# Interface mutations in a minibinder against a DUF2531 family protein

The target is a DUF2531 family protein from Chitinibacter.

Target sequence: MLISAALFLAVATIPSPTSERDQLRQSEHMYWRAINTQQIDLWMGKEEVWRLTVSPNCPAWPTGNLTLVTRKGHFKRQQSIVANASDSCRLMRIEPQPGSANHSLPTLKVLTVDVNSPKGNNKP

Starting binder: NLSLKELEELRKKQIEELLAKLGAPEWKVSVRAAKEDGKDVLDIRILDSSGKIHPYTVPARVPRGVIKAVIEDTVEDALEN

Modelled complex:
């Protein structure tokens, strides 16, 4: 029966679209909210929200501003990018979270430290 | 408040301790305070066992967690090589 075969193909061949990224360009003004012990939502504008998932051994999120590490202005998967006062966490997943855009913009800011800045690229 | 010279020494020790914890106690570390565009920075150089130098520039008074993030990435990158 072709309908049965088409049903199997539809289940097997049409996975949910993946929107995960390997990296994400930082914005000048970013805000954040903790979701759970391994996830935060990162606002780069009122309607642009990304969910970042970190490694399981991440220390507790701070109660205030969050410091993140970027390289050439990007958050990169598989790099340690979450930095609280004394510790850091490796970034495992970056995925859009448009559902969070329906909430008010959080007030807690993200502060970035860009490492390997382009001093050598711009200097003679 | 630590002077820039005291920060150099503190960060060098912190990085050496982190490298040892991560299985790279033989790597060499240099930390030097400098000015970049009127701001105090630390120029960090890490020499790995293959002879490659990993340079970083960070603001002088970053939290220790930033240093840890940089060092963990450096060790992981070298192991992939």
């Amino acid at each position: 029966m072709l309908i049965s075969a088409a049903l199997f193909l539809a289940v097997a061949t049409i996975p949910s679209p993946t929107s995960e990224r390997d990296q994400l360009r930082q914005s000048e003004h970013m805000y954040w909210r903790a979701i759970n012990t391994q996830q935060i939502d990162l606002w780069m504008g009122k309607e642009e929200v990304w969910r970042l998932t970190v490694s399981p051994n991440c220390p507790a999120w701070p109660t205030g501003n969050l410091t993140l590490v970027t390289r050439k202005g990007h958050f990169k998967r598989q790099q340690s990018i979450v930095a609280n006062a004394s510790d850091s966490c490796r970034l495992m997943r970056i995925e859009p979270q448009p559902g969070s855009a329906n909430h008010s913009l959080p007030t807690l800011k993200v502060l970035t430290v860009d490492v390997n800045s382009p001093k050598g690229n711009n200097k003679p | 408040n630590l002077s820039l010279k005291e920060l150099e020494e503190l960060r060098k020790k912190q990085i050496e301790e982190l490298l040892a914890k991560l299985g790279a106690p033989e790597w060499k570390v240099s930390v030097r305070a400098a000015k970049e565009d009127g701001k105090d920075v630390l120029d960090i150089r890490i020499l790995d066992s293959s002879g490659k130098i990993h340079p970083y520039t960070v603001p002088a008074r970053v939290p220790r967690g930033v240093i840890k993030a940089v060092i963990e990435d450096t060790v992981e990158d070298a192991l992939e090589n």

Every structure and every effect on binding described here is computed, not measured.

## Helix 2 and the loop before it

The first variant is G65→K/D73→E. In the starting binder, the initial reference, G65 shares a backbone hydrogen bond with target A85, while D73 forms a salt bridge with target R71 and contacts Q79 and S80. The pair is strongly disfavored by the calculation. No reliable pose emerges, so the cause is uncertain, although both mutations add bulk that may not fit.

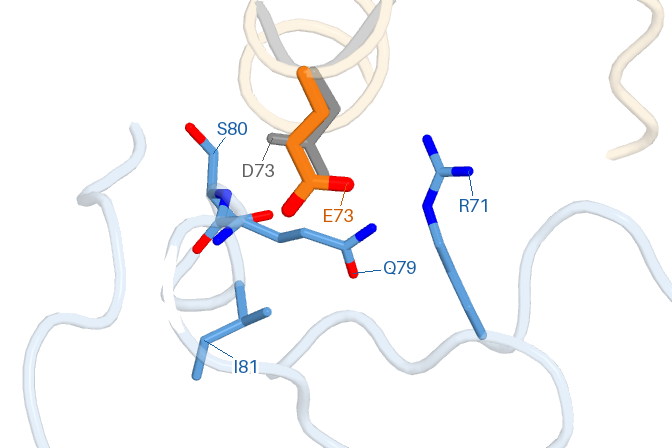
D73→E overlaid on the reference pose near target R71, Q79 and S80, with the old side chain gray, the new one orange and target residues blue. Dashes in these pictures mark polar contacts in a single prediction; the text goes by what most predictions agree on, which may be fewer bonds.

P63→F/R64→I alters the entry to helix 2, where P63 rests on target A85 and R64 bonds to the A85 backbone and touches S86. Computed binding drops sharply. The binder cannot be placed with confidence; an aromatic ring or a β-branched residue may suit this turn poorly.

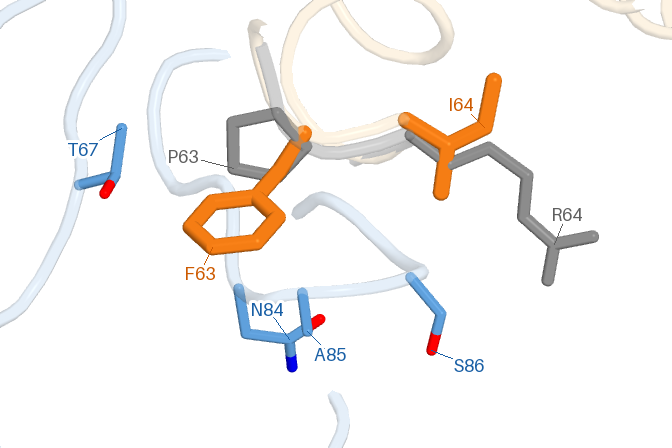
P63→F/R64→I overlaid on the reference pose beside target N84, A85 and S86.

Farther along the helix, E76→R replaces a glutamate that forms a salt bridge with target R90. This variant is a far better predicted binder and becomes the reference. R76 hydrogen-bonds to the backbone of target Q78 and lies against R90, while binder V58 gains contact with target V115 and binder D73 gains a hydrogen bond to target S80. Arginine's reach and these added contacts apparently outweigh the cost of bringing two positive charges together.

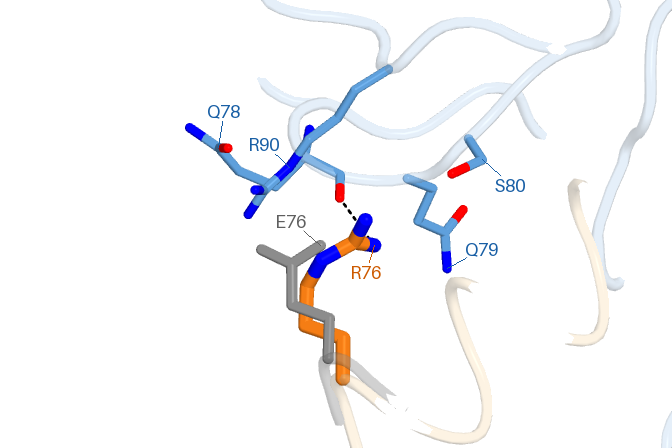
E76→R among target Q78, Q79, S80 and R90.

P63→T exchanges the proline on target A85 for a small polar residue. Predicted binding is essentially unchanged, and the reference stays. T63 retains the packing and adds a hydrogen bond to the A85 backbone, but several valine contacts are rearranged or lost, perhaps cancelling any gain.

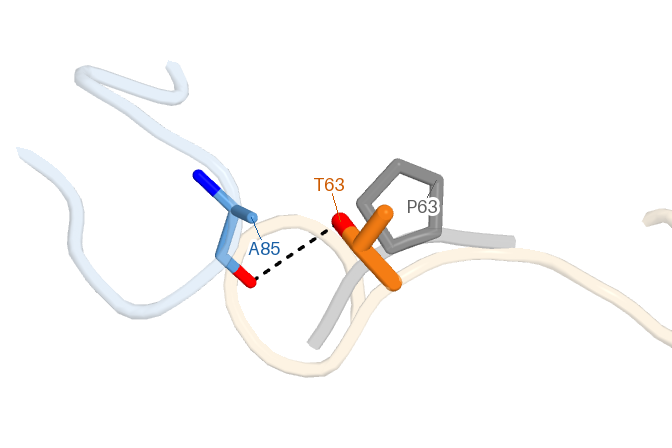
P63→T beside target A85.

In G65→M/V66→W, the mutations replace the glycine at target A85 and a valine nestled against target V69, V82 and V113. The calculation disfavors them heavily. No dependable pose results, plausibly because two large side chains hold the helix away from the target.

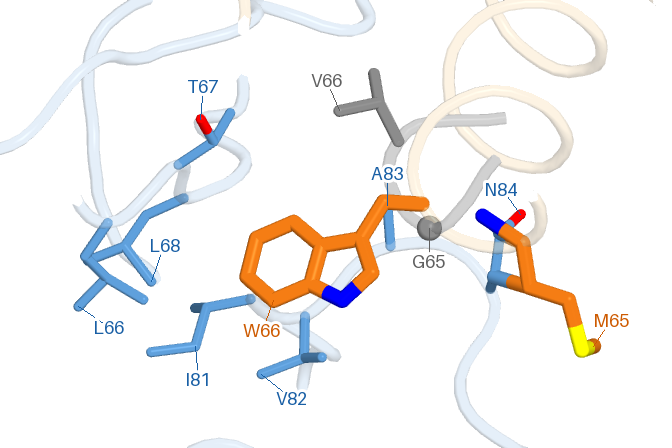
G65→M/V66→W near target T67, V82, A83 and N84.

## Strand 3 and the start of helix 2

Y56→K/G65→N combines a mutation in strand 3, where Y56 grazes target V115, N116 and S117, with another at the glycine bonded to target A85. It is predicted to weaken binding greatly. K56 hydrogen-bonds to target S117 and N65 to the backbone of target A83, but binder positions 63 to 65 lose their hold on A85. Crowding at 65 is a likely cause, though the mutations are not separated.

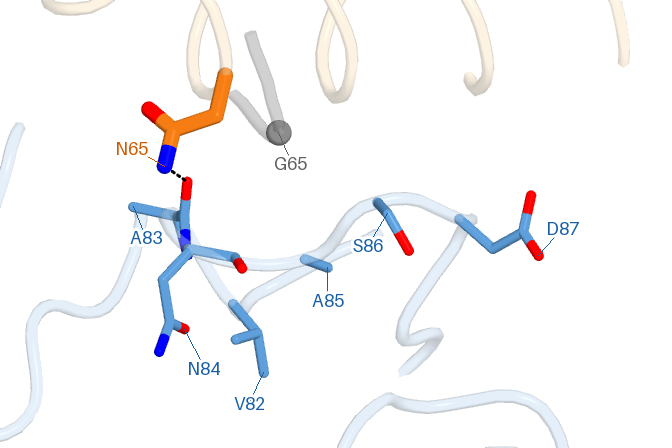
G65→N beside target residues V82 to D87.

V58→F/K68→T replaces a valine that touches target V115 and a lysine that forms a salt bridge with target D87. The result is a much poorer predicted binder. Without a trustworthy pose, an oversized ring at 58 and the loss of charge pairing at 68 both remain possible explanations.

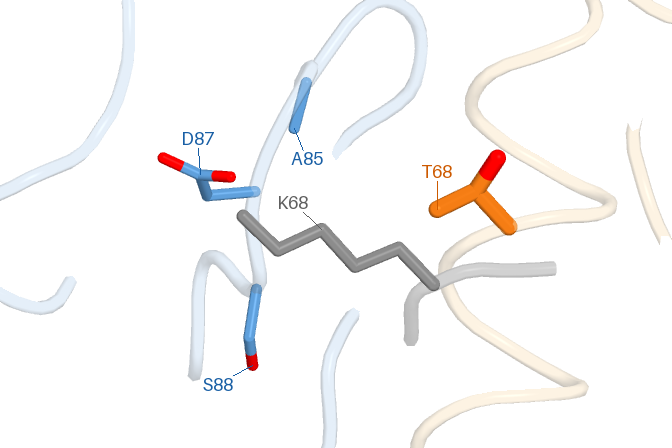
K68→T near target A85, D87 and S88.

P55→V concerns a strand 3 proline that only brushes target N116 and S117. Computed binding holds level, and the mutation is not retained. V55 makes similarly faint contact with N116, suggesting a peripheral position. The binder's V58 contact with target V115 and its G65 bond to target A85 disappear without evident cost.

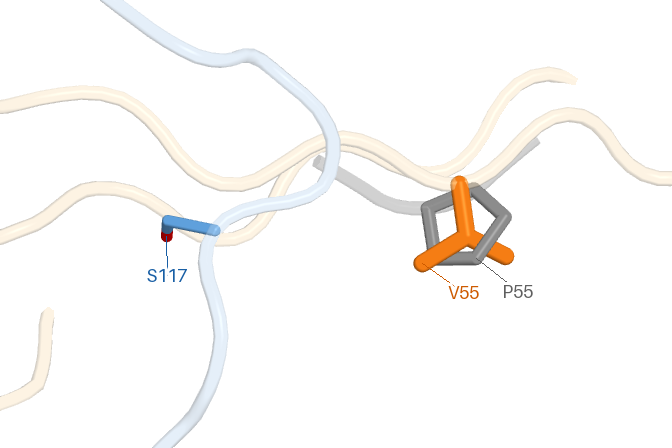
P55→V near target S117.

G65→H mutates the glycine facing target A85 on its own. It is disfavored by the calculation. H65 bonds to the backbone of target A83 and N84, but the pose shifts: binder V62 leaves target V113, and binder P63 and R64 lose their contacts with A85. Glycine probably allows a close approach that a side chain obstructs, consistent with the lysine, methionine and asparagine variants.

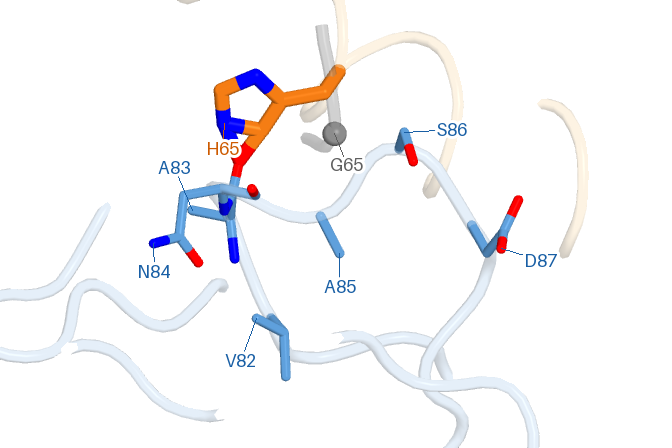
G65→H beside target residues V82 to D87.

## The helix face along the target strands

A69→E/E72→P replaces an alanine lying on target S80 and a glutamate hydrogen-bonded to target S80 and S88. Computed binding falls steeply. No pose is convincing. Glutamate may be too large and too charged for the alanine's site, and proline tends to disrupt a helix.

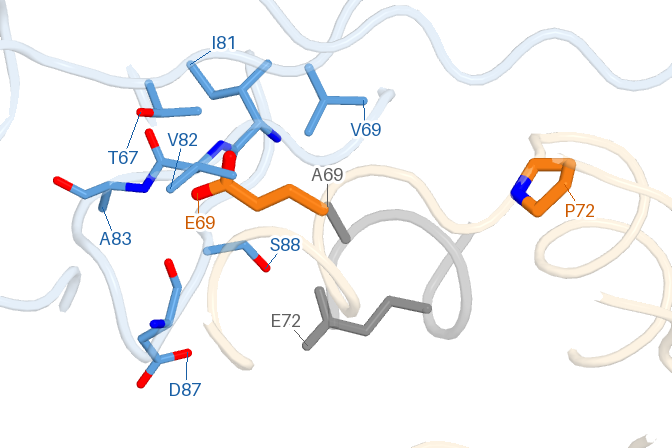
A69→E/E72→P overlaid on the reference pose near target I81, V82, D87 and S88.

E72→K/R76→Y removes the same glutamate together with the arginine that contacts target Q78 and R90. This pair is predicted to weaken binding. K72 forms a salt bridge with target D87 and bonds to S88, whereas Y76 scarcely reaches target S80 and R90. The new ion pair seemingly cannot replace what the two original residues supply.

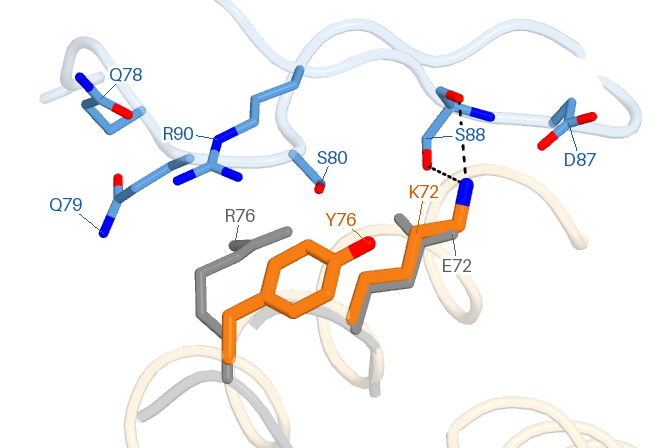
E72→K/R76→Y among target Q78, S80, D87, S88 and R90.

V66→D puts a carboxylate in place of the valine that meets target V69, V82 and V113. The variant is a far poorer predicted binder. Its placement is unresolved, but burying a charge among three valines would be costly, and this single mutation points to a need for nonpolar packing here.

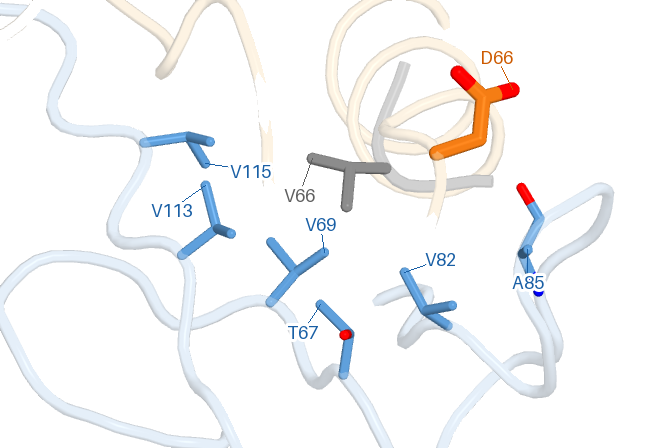
V66→D overlaid on the reference pose among target V69, V82, V113 and V115.

In R64→M/D73→G, the outgoing arginine bonds through its backbone to target A85, and the aspartate engages target R71, Q79 and S80. The calculation strongly disfavors the combination. M64 keeps the backbone bond, but G73 makes no stable contact, and in the shifted pose binder V58, V62 and V66 each lose a valine partner. Position 73 is the likelier cause, since glycine removes a polar anchor and can destabilize a helix.

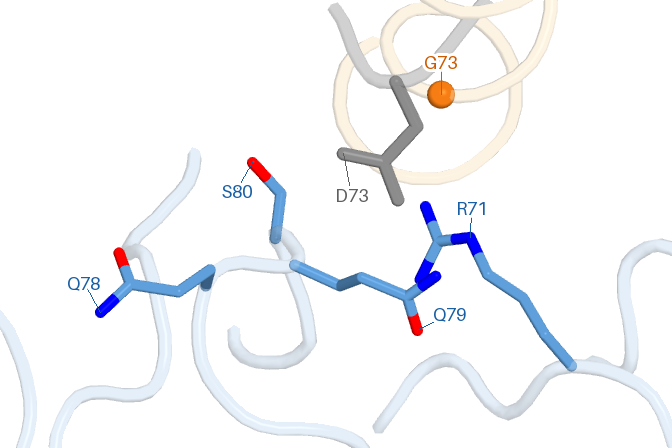
D73→G near target R71, Q78, Q79 and S80.

R64→L/D73→N changes the same two residues, with their contacts to target A85 and to R71, Q79 and S80. Computed binding goes up, and both mutations enter the reference. L64 preserves the backbone bond. N73 gives up the salt bridge but hydrogen-bonds to target Q79 and the S80 backbone, while binder K68, R76 and D77 gain bonds to target S86, S80 and Q79, respectively. This wider polar network may explain the gain, although neither mutation is tested alone.

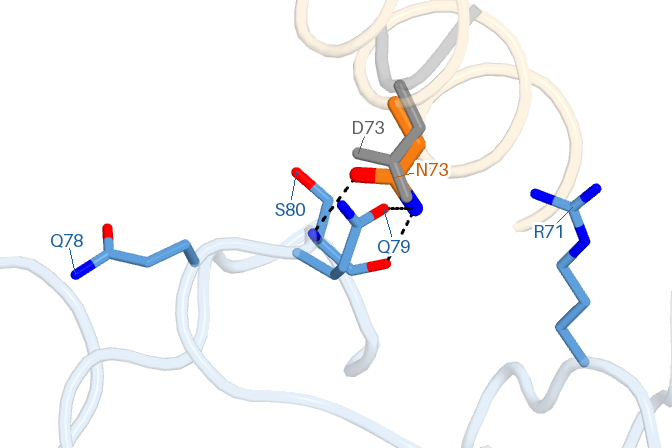
D73→N near target R71, Q78, Q79 and S80.

## The binder strands and the loop contacts

E36→T/Y56→R alters a strand 1 glutamate with no lasting target contact and the tyrosine that skims target V115. The calculation shows no clear preference, so the reference is kept. T36 remains uninvolved, while R56 lies on V115 close to the like charge of target R71. Added packing and a new salt bridge from binder D77 to R71 may offset that repulsion.

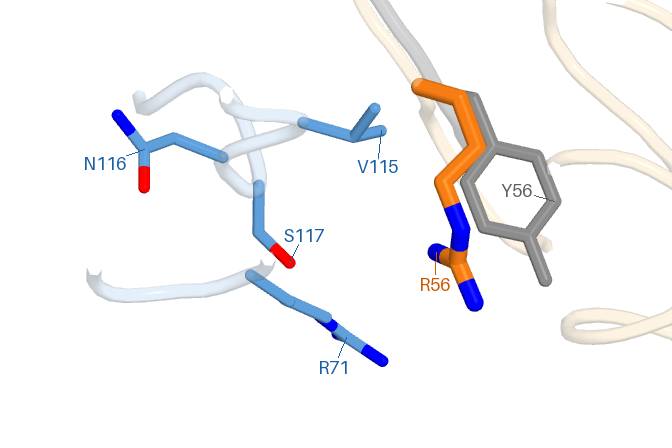
Y56→R near target R71, V115, N116 and S117.

V62→N/V66→Y replaces two valines that both touch target V113, with V66 also meeting target V69. It is predicted to weaken binding markedly. The pose shifts, taking N62 to target P124 and Y66 to target T67 and A83. Neither occupies the valine patch, which suggests, as the tryptophan and aspartate variants do, that compact nonpolar residues fit it best.

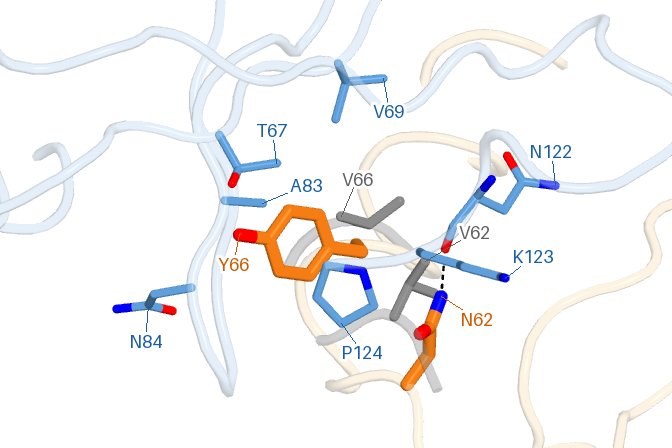
V62→N/V66→Y near target T67, V69, A83 and P124.

Y56→E/P63→I replaces the tyrosine lightly touching target V115 and the proline on target A85. The variant is favored by the calculation and becomes the reference. E56 forms a salt bridge with target R71, and I63 maintains the A85 contact. Binder P59 also gains contact with target V113, and binder L64 and K68 pack against target S86. Both charge pairing and closer packing could contribute, and their shares are unknown.

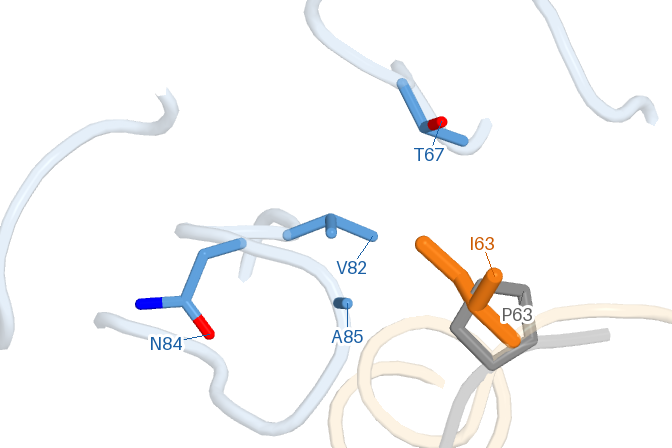
P63→I near target T67, V82, N84 and A85.

## The interface as a whole

The best design carries Y56→E/P63→I/R64→L/D73→N/E76→R. It is a far better predicted binder than the start, and its interface is modelled with confidence.

Final binder: NLSLKELEELRKKQIEELLAKLGAPEWKVSVRAAKEDGKDVLDIRILDSSGKIHPETVPARVILGVIKAVIENTVRDALEN

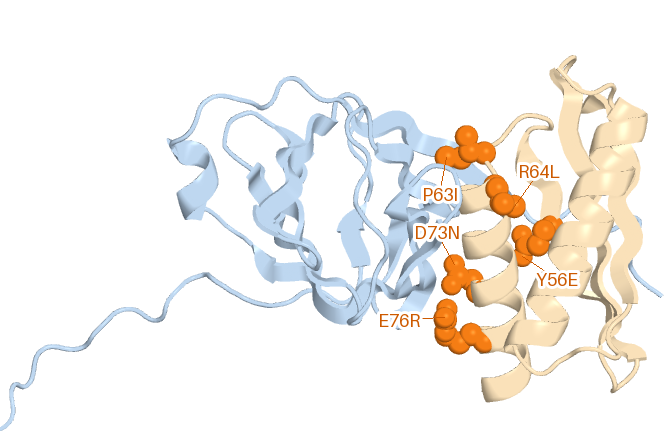
The final complex, with the target pale blue, the binder pale orange and side chains that differ from the start as orange spheres.

The predictions favor a binder that lays helix 2 closely along the target's strands. Glycine at binder position 65 appears to let the backbone at 64 and 65 bond to target A85, with isoleucine, proline or threonine acceptable at 63 and leucine or arginine at 64. Compact nonpolar residues, binder P59, V62, V66 and V70, cover the patch formed by target V69, V82, V113 and V115, while binder A69 fits against target S80 and I81.

Around this core, the favored design is polar. Binder K68 pairs with target D87, and binder E56 with target R71. Binder E72, N73, R76 and D77 hydrogen-bond across target Q79, S80 and S88, and binder T57 adds a backbone bond to target N116. Arginine at 76 is the only improvement traced to a single mutation, and it shows that a modelled salt bridge is not always worth keeping.

The calculation argues most clearly against adding a side chain at binder position 65 or a charge at 66. On the weaker evidence of paired mutations, it also disfavors aromatic residues at 58, 63 or 66, proline at 72 and glycine at 73. New hydrogen bonds appear to offer little when they displace the helix from target A85 and the valine patch.